# Mutating a nanobody against a YqcC-like protein

The nanobody covers a mostly helical surface of a YqcC-like domain-containing protein from Gammaproteobacteria, where nonpolar side chains lie among charged ones and loops form the rim. All structures and outcomes here are computed, and none has been measured.

Target sequence: MMHQQVAVLLSQIEIELKNLQLWSVVPPSAEALASQAPFCCDTMPLEHWLQFIFIPRMGALVEGRLPLPVSIAVCPIAEEAFAPVTEEKLKLINRIADLDQLLSGKRIQQSARC

Starting nanobody: QVQLVESGGGLVQAGGSLRLSCAASGSVSGAIVMGWYRQAPGKQRELVAAIIGNQPLPYADSVKGRFTISRDNAKNTVYLQMNSLKPGDTAVYYCNLKEWTGTSSESYWGQGTQVTVSS

Predicted starting complex, target first:
């Protein structure tokens, strides 16, 4: 059940990234992907980290029925990276916050829910 | 089109160790997850270990603490170190590369390498 709920949220995050024209057709370089900084913040914008690292990692965990992380807080990082959080961005922020809440039981969100 | 070449399988006594390697060649345009699956006779193929970037995914419970996946930082080459082998680890081990485009993936498979653990 939780793995299926995660899969739905990942698909919704992908949709919202595409709707905001934040989806890239050019992958980051191998050097950028090898970053050891949190969220690869030194080598790529958060939307690329979501697209090319986070979503594939979570997708692989779902597909393989492997343990999911139980301590994540992506929403605060997303609110900072996508500031100002305009109305059009709220769907993306809400789906990321939904995922945080599903996996960690915590929702740290300053923007309005829809 | 991606090609995967596995090596390192064989026959080993219980309690022994083996190291599998898998070299990927070809072009990919998406994010990649590389890993190892195994299939014993009469059983379904199961994921044993996988890695994205330098970060291993959680291991299957049956191998946790005994198997370690690693990656050559400069290459699309992954290794599976298998320690404290048991007869139950006997299987064909397949290298897998999944190319992820968003939440969709395409898999490439090696031909498999036999691991046989005798008691």
């Amino acid at each position: 059940m939780m793995h299926q709920q995660v899969a739905v949220l990942l698909s919704q995050i992908e949709i919202e990234l595409k709707n905001l024209q934040l989806w890239s057709v050019v992958p980051p370089s191998a050097e950028a992907l090898a970053s050891q900084a949190p969220f690869c913040c030194d080598t790529m914008p958060l939307e690329h980290w979501l697209q090319f690292i986070f979503i594939p990692r979570m997708g692989a965990l779902v597909e393989g029925r492997l343990p999911l992380p139980v301590s994540i807080a992506v929403c605060p990082i997303a609110e900072e990276a996508f500031a100002p959080v305009t109305e059009e961005k709220l769907k993306l922020i809400n789906r990321i916050a939904d995922l945080d809440q599903l996996l960690s039981g915590k929702r740290i969100q300053q923007s309005a829910r829809c | 089109q991606v090609q995967l070449v596995e090596s390192g399988g064989g026959l080993v006594q219980a309690g022994g160790s083996l190291r599998l390697s898998c070299a990927a060649s070809g072009s990919v345009s998406g994010a990649i997850v590389m890993g190892w699956y195994r299939q014993a006779p009469g059983k379904q193929r199961e994921l044993v270990a996988a890695i994205i970037g330098n970060q291993p995914l959680p291991y299957a419970d049956s191998v946790k603490g005994r198997f370690t996946i690693s990656r050559d930082n400069a290459k699309n080459t992954v290794y599976l170190q298998m320690n404290s082998l048991k007869p139950g680890d006997t299987a064909v081990y397949y290298c897998n590369l999944k190319e992820w485009t968003g939440t969709s993936s395409e898999s490439y498979w090696g031909q498999g390498t036999q691991v046989t653990v005798s008691s």

Residues are numbered sequentially along each chain, without an antibody numbering scheme. Every mutation is in the binder, and each variant is compared with the working design, the best so far.

## Variant 1

What does P to V at position 56, in CDR2, do?

Prediction: A large loss. The binder's P56 makes a backbone hydrogen bond to target R57, whereas the variant finds no reliable pose. Valine has the same backbone carbonyl, so proline's ring may matter by shaping the loop.

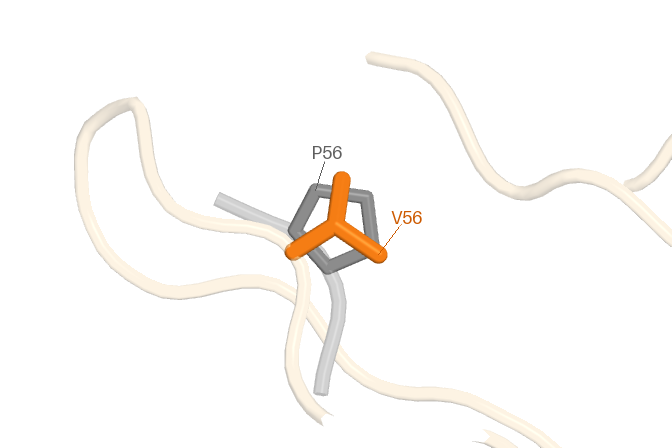
P to V at position 56, with no target residue near enough to draw; close-ups show old side chains gray, new ones orange and target residues blue. Each close-up shows one of several predicted models, with close polar atoms joined by dashes; a bond that most other predictions lack is treated as absent in the text.

## Variant 2

How do L to I at position 57 (CDR2) and T to H at position 103 (CDR3) fare together?

Prediction: The pair is expected to hurt. Isoleucine keeps leucine's contacts with target R57, A60 and L61. Histidine retains the backbone hydrogen bond to target E14 but loses threonine's side-chain bond to it and the packing against L10. Neither mutation can be blamed alone.

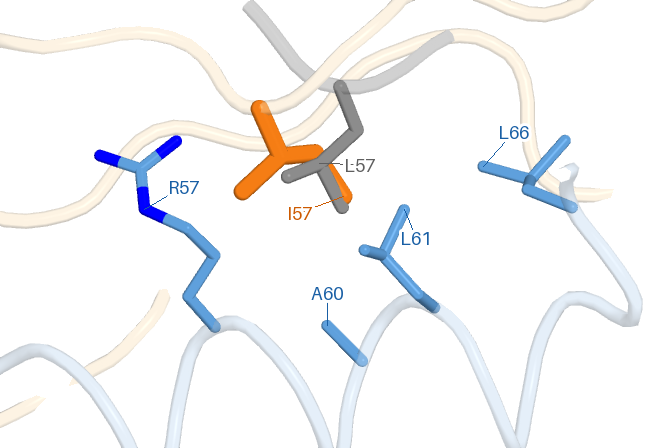
L to I at position 57, with target R57, A60, L61 and L66.

## Variant 3

What follows from P to T at position 58, in CDR2?

Prediction: This is computed to be strongly unfavorable. Proline rests against target L61, but with threonine no dependable pose emerges. A rigid, nonpolar ring probably suits that leucine better than a hydroxyl-bearing side chain.

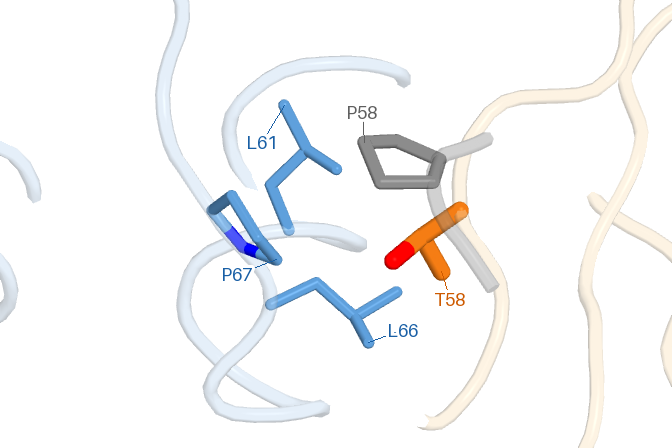
P to T at position 58, laid onto the earlier pose, with target L61, L66 and P67.

## Variant 4

What about A to W at position 31 (CDR1) with Y to D at position 59 (CDR2)?

Prediction: The variant is predicted to bind far worse, with no trustworthy pose. Alanine sat against target F52 and P56, while tyrosine grazed L66. Crowding from tryptophan, the new charge, or both could be responsible.

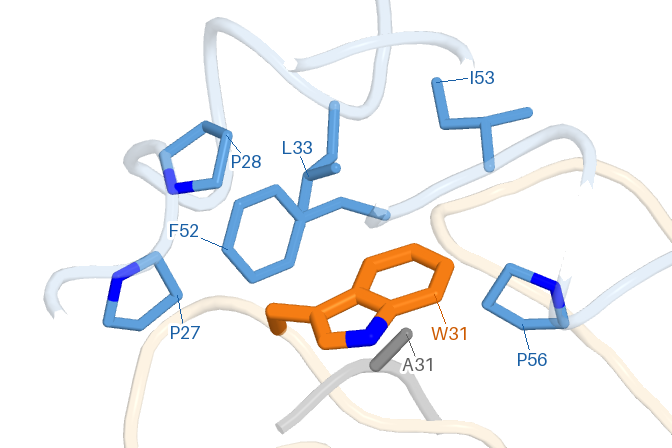
A to W at position 31, with target residues including L33, F52, I53 and P56.

## Variant 5

What is the effect of I to L at position 52, in CDR2?

Prediction: A gain, and this becomes the working design. Isoleucine packed against target P56 and R57; leucine keeps R57 and trades P56 for I53. Branching farther from the backbone may let it reach that nonpolar neighbor.

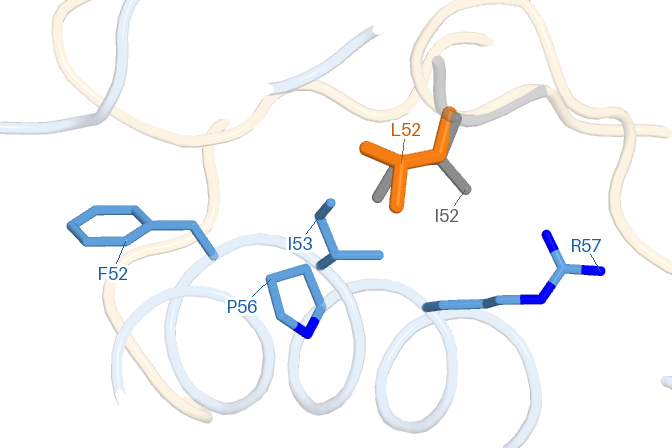
I to L at position 52, with target F52, I53, P56 and R57.

## Variant 6

How does L to I at position 57 fare alone?

Prediction: It is expected to hurt greatly. Of leucine's target partners R57, A60 and L61, only R57 remains, and binder V33 and P58 lose contacts too. Isoleucine appears in two losing variants, suggesting that shape matters here beyond hydrophobicity.

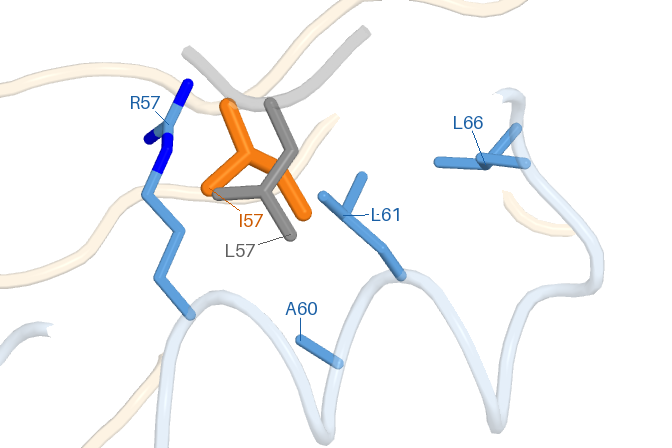
L to I at position 57, with target R57, A60, L61 and L66.

## Variant 7

What happens with W to I at position 100 and T to H at position 103, both in CDR3?

Prediction: Together they are predicted to be deleterious. Tryptophan's broad ring covered target P56, G59 and A60, while isoleucine reaches only P56. Histidine meets target V25 but gives up L10 and both hydrogen bonds to E14. New contacts elsewhere, with target L33 and W23, apparently do not compensate.

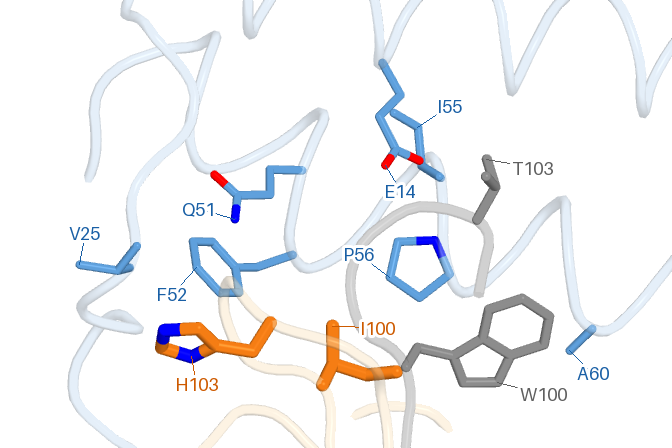
W to I at position 100 and T to H at position 103, with target residues including E14, V25, P56 and A60.

## Variant 8

What does K to D at position 98, in CDR3, do?

Prediction: A large loss, leaving the pose uncertain. Lysine forms a salt bridge with target E63. Aspartate would put a negative charge near that glutamate, so repulsion is a likely cause.

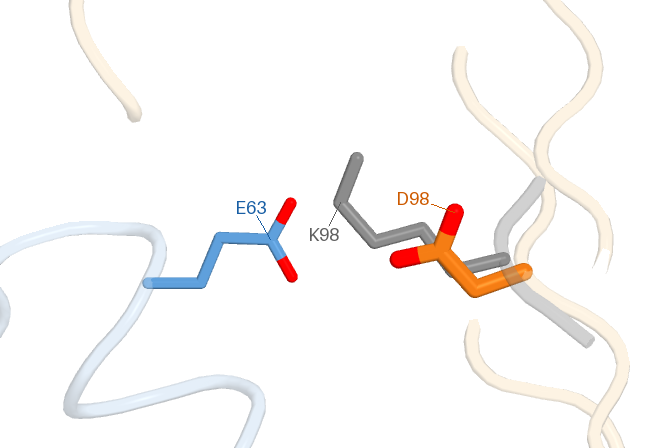
K to D at position 98, laid onto the earlier pose, with target E63.

## Variant 9

How do L to F at position 57 and P to D at position 58 combine?

Prediction: They are computed to be highly unfavorable, and no reliable pose results. The original pair covers target R57, A60, L61 and P67. Extra bulk or a charge may disrupt this largely nonpolar patch, though the effects cannot be separated.

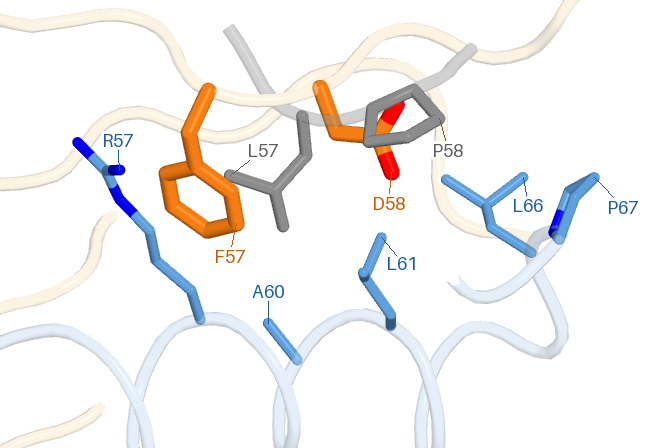
L to F at position 57 and P to D at position 58, with target R57, A60, L61, L66 and P67.

## Variant 10

What comes of N to G at position 54, in CDR2?

Prediction: The mutation is predicted to be neutral and is not kept. Neither residue touches the target consistently, which may explain the indifference.

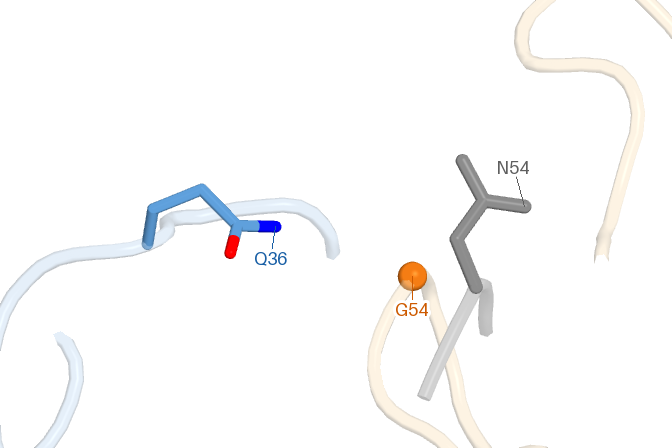
N to G at position 54, with target Q36.

## Variant 11

What about G to N at position 102, in CDR3?

Prediction: The variant is predicted to bind much worse and lacks a credible pose. Glycine only brushes target E14, W23 and I55. There may be little room for a side chain, or the loop may need glycine's backbone freedom.

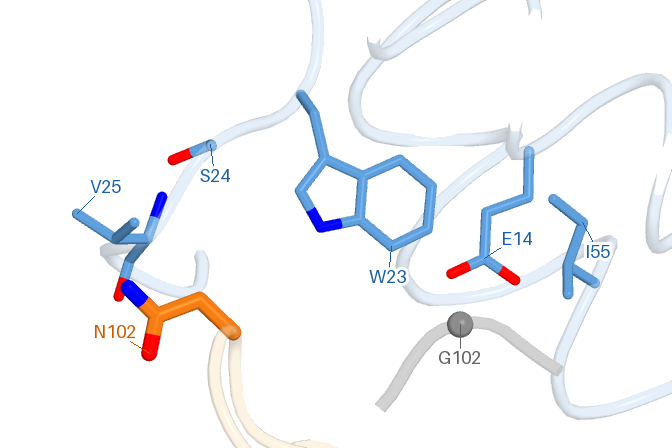
G to N at position 102, laid onto the earlier pose, with target residues including E14, W23 and I55.

## Variant 12

What follows from A to S at position 31?

Prediction: It is expected to help and joins L52 in the working design. Alanine packed against target F52 and P56; serine stays against F52 and hydrogen-bonds to its backbone, a plausible source of the gain. The pose also shifts, bringing CDR3 to target W23 and V25 while contacts with G59, A60 and E63 are lost.

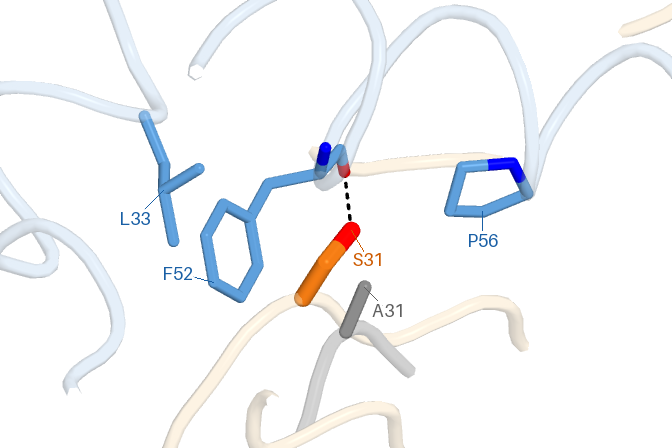
A to S at position 31, with target L33, F52 and P56.

## Variant 13

How do V to A at position 33 (CDR1) and P to R at position 58 fare?

Prediction: A large loss, with no convincing pose. Valine lightly touched target P56 and A60, and proline lay against L61 and P67. Valine's share is unknown, but every variant replacing this proline has fared badly.

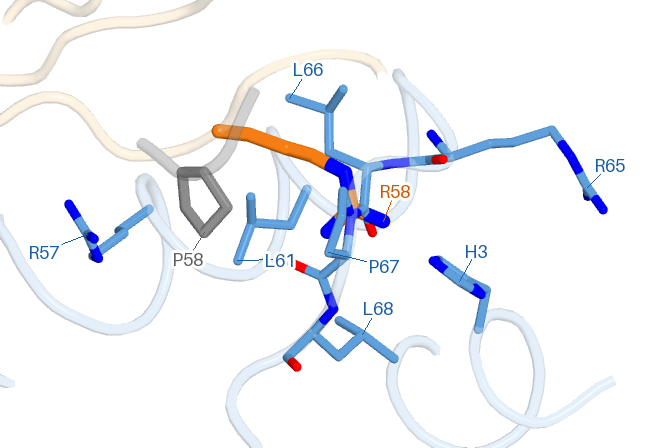
P to R at position 58, laid onto the earlier pose, with target residues including L61, L66 and P67.

## Variant 14

What does Y to W at position 59 do?

Prediction: It is predicted to be severely deleterious. Both rings merely skim target L66 and P67, so the contacts do not explain the result.

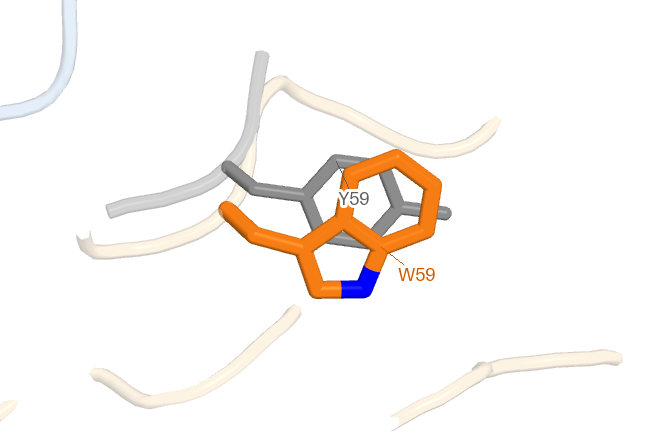
Y to W at position 59, with no target residue near enough to draw.

## Variant 15

What happens with S to F at position 29 (CDR1) and E to R at position 99 (CDR3)?

Prediction: The pair is computed to be favorable, and both mutations are carried forward. Neither position holds a steady target contact before or after, so the effect is presumably indirect and cannot be assigned to either. Binder S31 now packs against target P56 instead of F52, V33 regains target A60, and Q55 adds a backbone hydrogen bond to target R57. The CDR3 contacts with target W23 and V25 disappear.

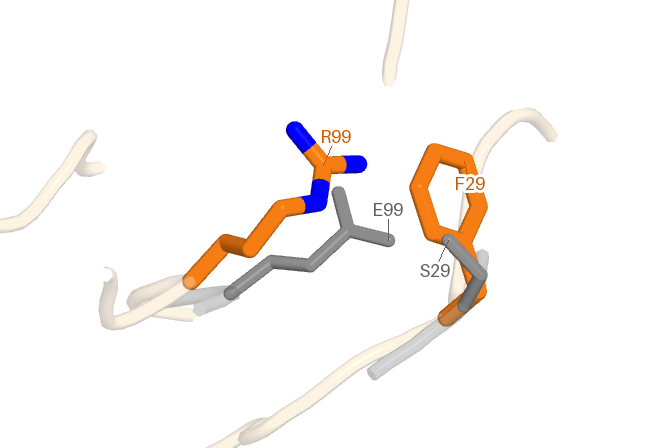
S to F at position 29 and E to R at position 99, with no target residue near enough to draw.

## Variant 16

How does N to G at position 54 fare in this background?

Prediction: No appreciable change, so asparagine stays. It grazes target A34 and Q36, and glycine only Q36; such glancing contacts seem to contribute little.

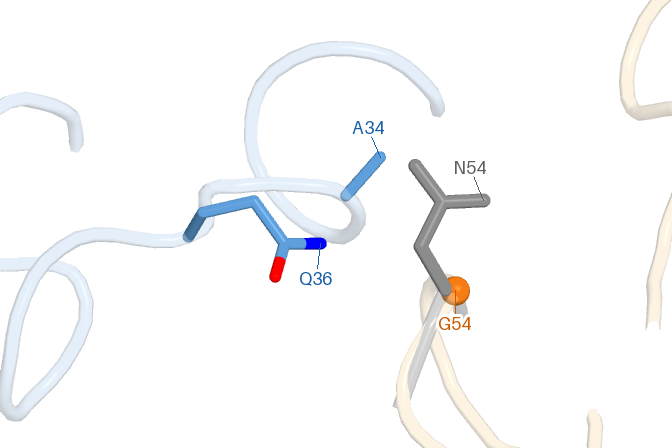
N to G at position 54, with target A34 and Q36.

## Variant 17

What is the effect of S to H at position 104, in CDR3?

Prediction: It is expected neither to help nor to hurt, and is not adopted. Neither residue engages the target steadily, although neighboring T103 loses its packing against target I55.

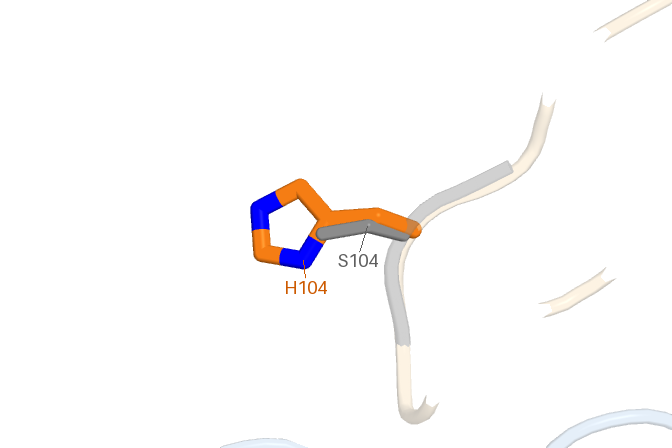
S to H at position 104, with no target residue near enough to draw.

## Variant 18

What about K to R at position 98 with T to A at position 103?

Prediction: The variant is predicted to bind worse. Arginine keeps the positive charge but hardly reaches target E63, which lysine packed against. Alanine preserves the contact with target L10 and the backbone bond to E14, but loses I55 and the side-chain bond to E14. Either mutation could contribute.

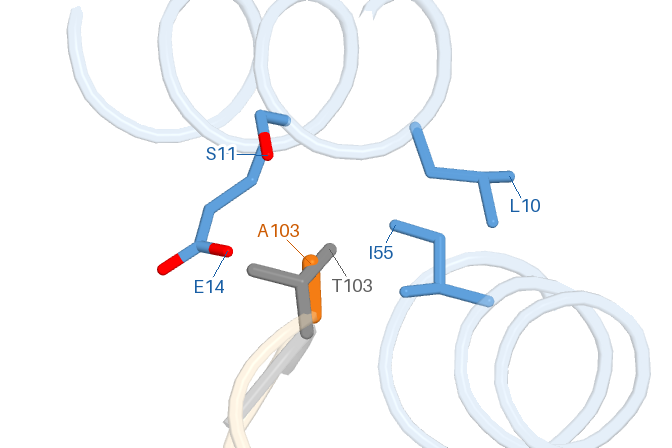
T to A at position 103, with target L10, S11, E14 and I55.

## The resulting design

Variant 15 is the best overall, predicted to bind far better than the start, with a confidently modelled interface. It carries F29, S31, L52 and R99.

Final nanobody: QVQLVESGGGLVQAGGSLRLSCAASGSVFGSIVMGWYRQAPGKQRELVAAILGNQPLPYADSVKGRFTISRDNAKNTVYLQMNSLKPGDTAVYYCNLKRWTGTSSESYWGQGTQVTVSS

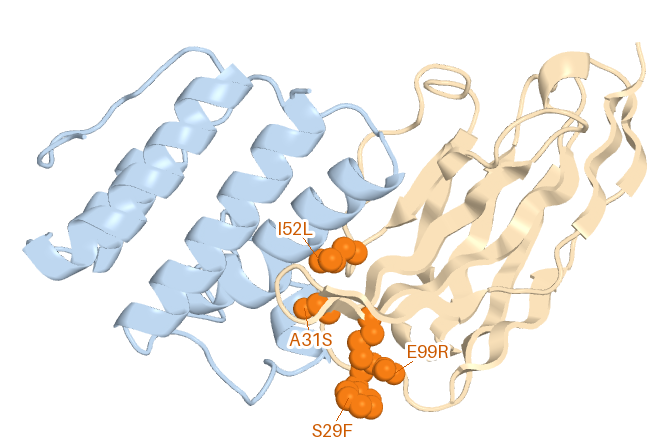
The whole final complex, with the target pale blue, the binder pale orange and side chains that differ from the start as orange spheres.

## What this target wants

The predictions favor closely fitting nonpolar side chains along the target stretch from I53 to P67: binder L52 against I53 and P56, L57 against A60 and L61, and P58 against L61 and P67. Binder V33, framework L47 and the broad ring of W100 complete this cover, although they were never changed alone.

Polar contacts complement the packing. The favored design has a small hydroxyl at binder position 31 for the target's F52 backbone, lysine at 98 beside target E63, and threonine at 103 bonding to target E14. Binder Q55 and P56 offer backbone bonds to target R57. F29 and R99 are favored as a pair, while positions 54 and 104 tolerate the substitutions tried.

In the binder, the predictions argue against replacing P56, P58 or G102, and against isoleucine at 57, a negative charge at 98 or tryptophan at 59.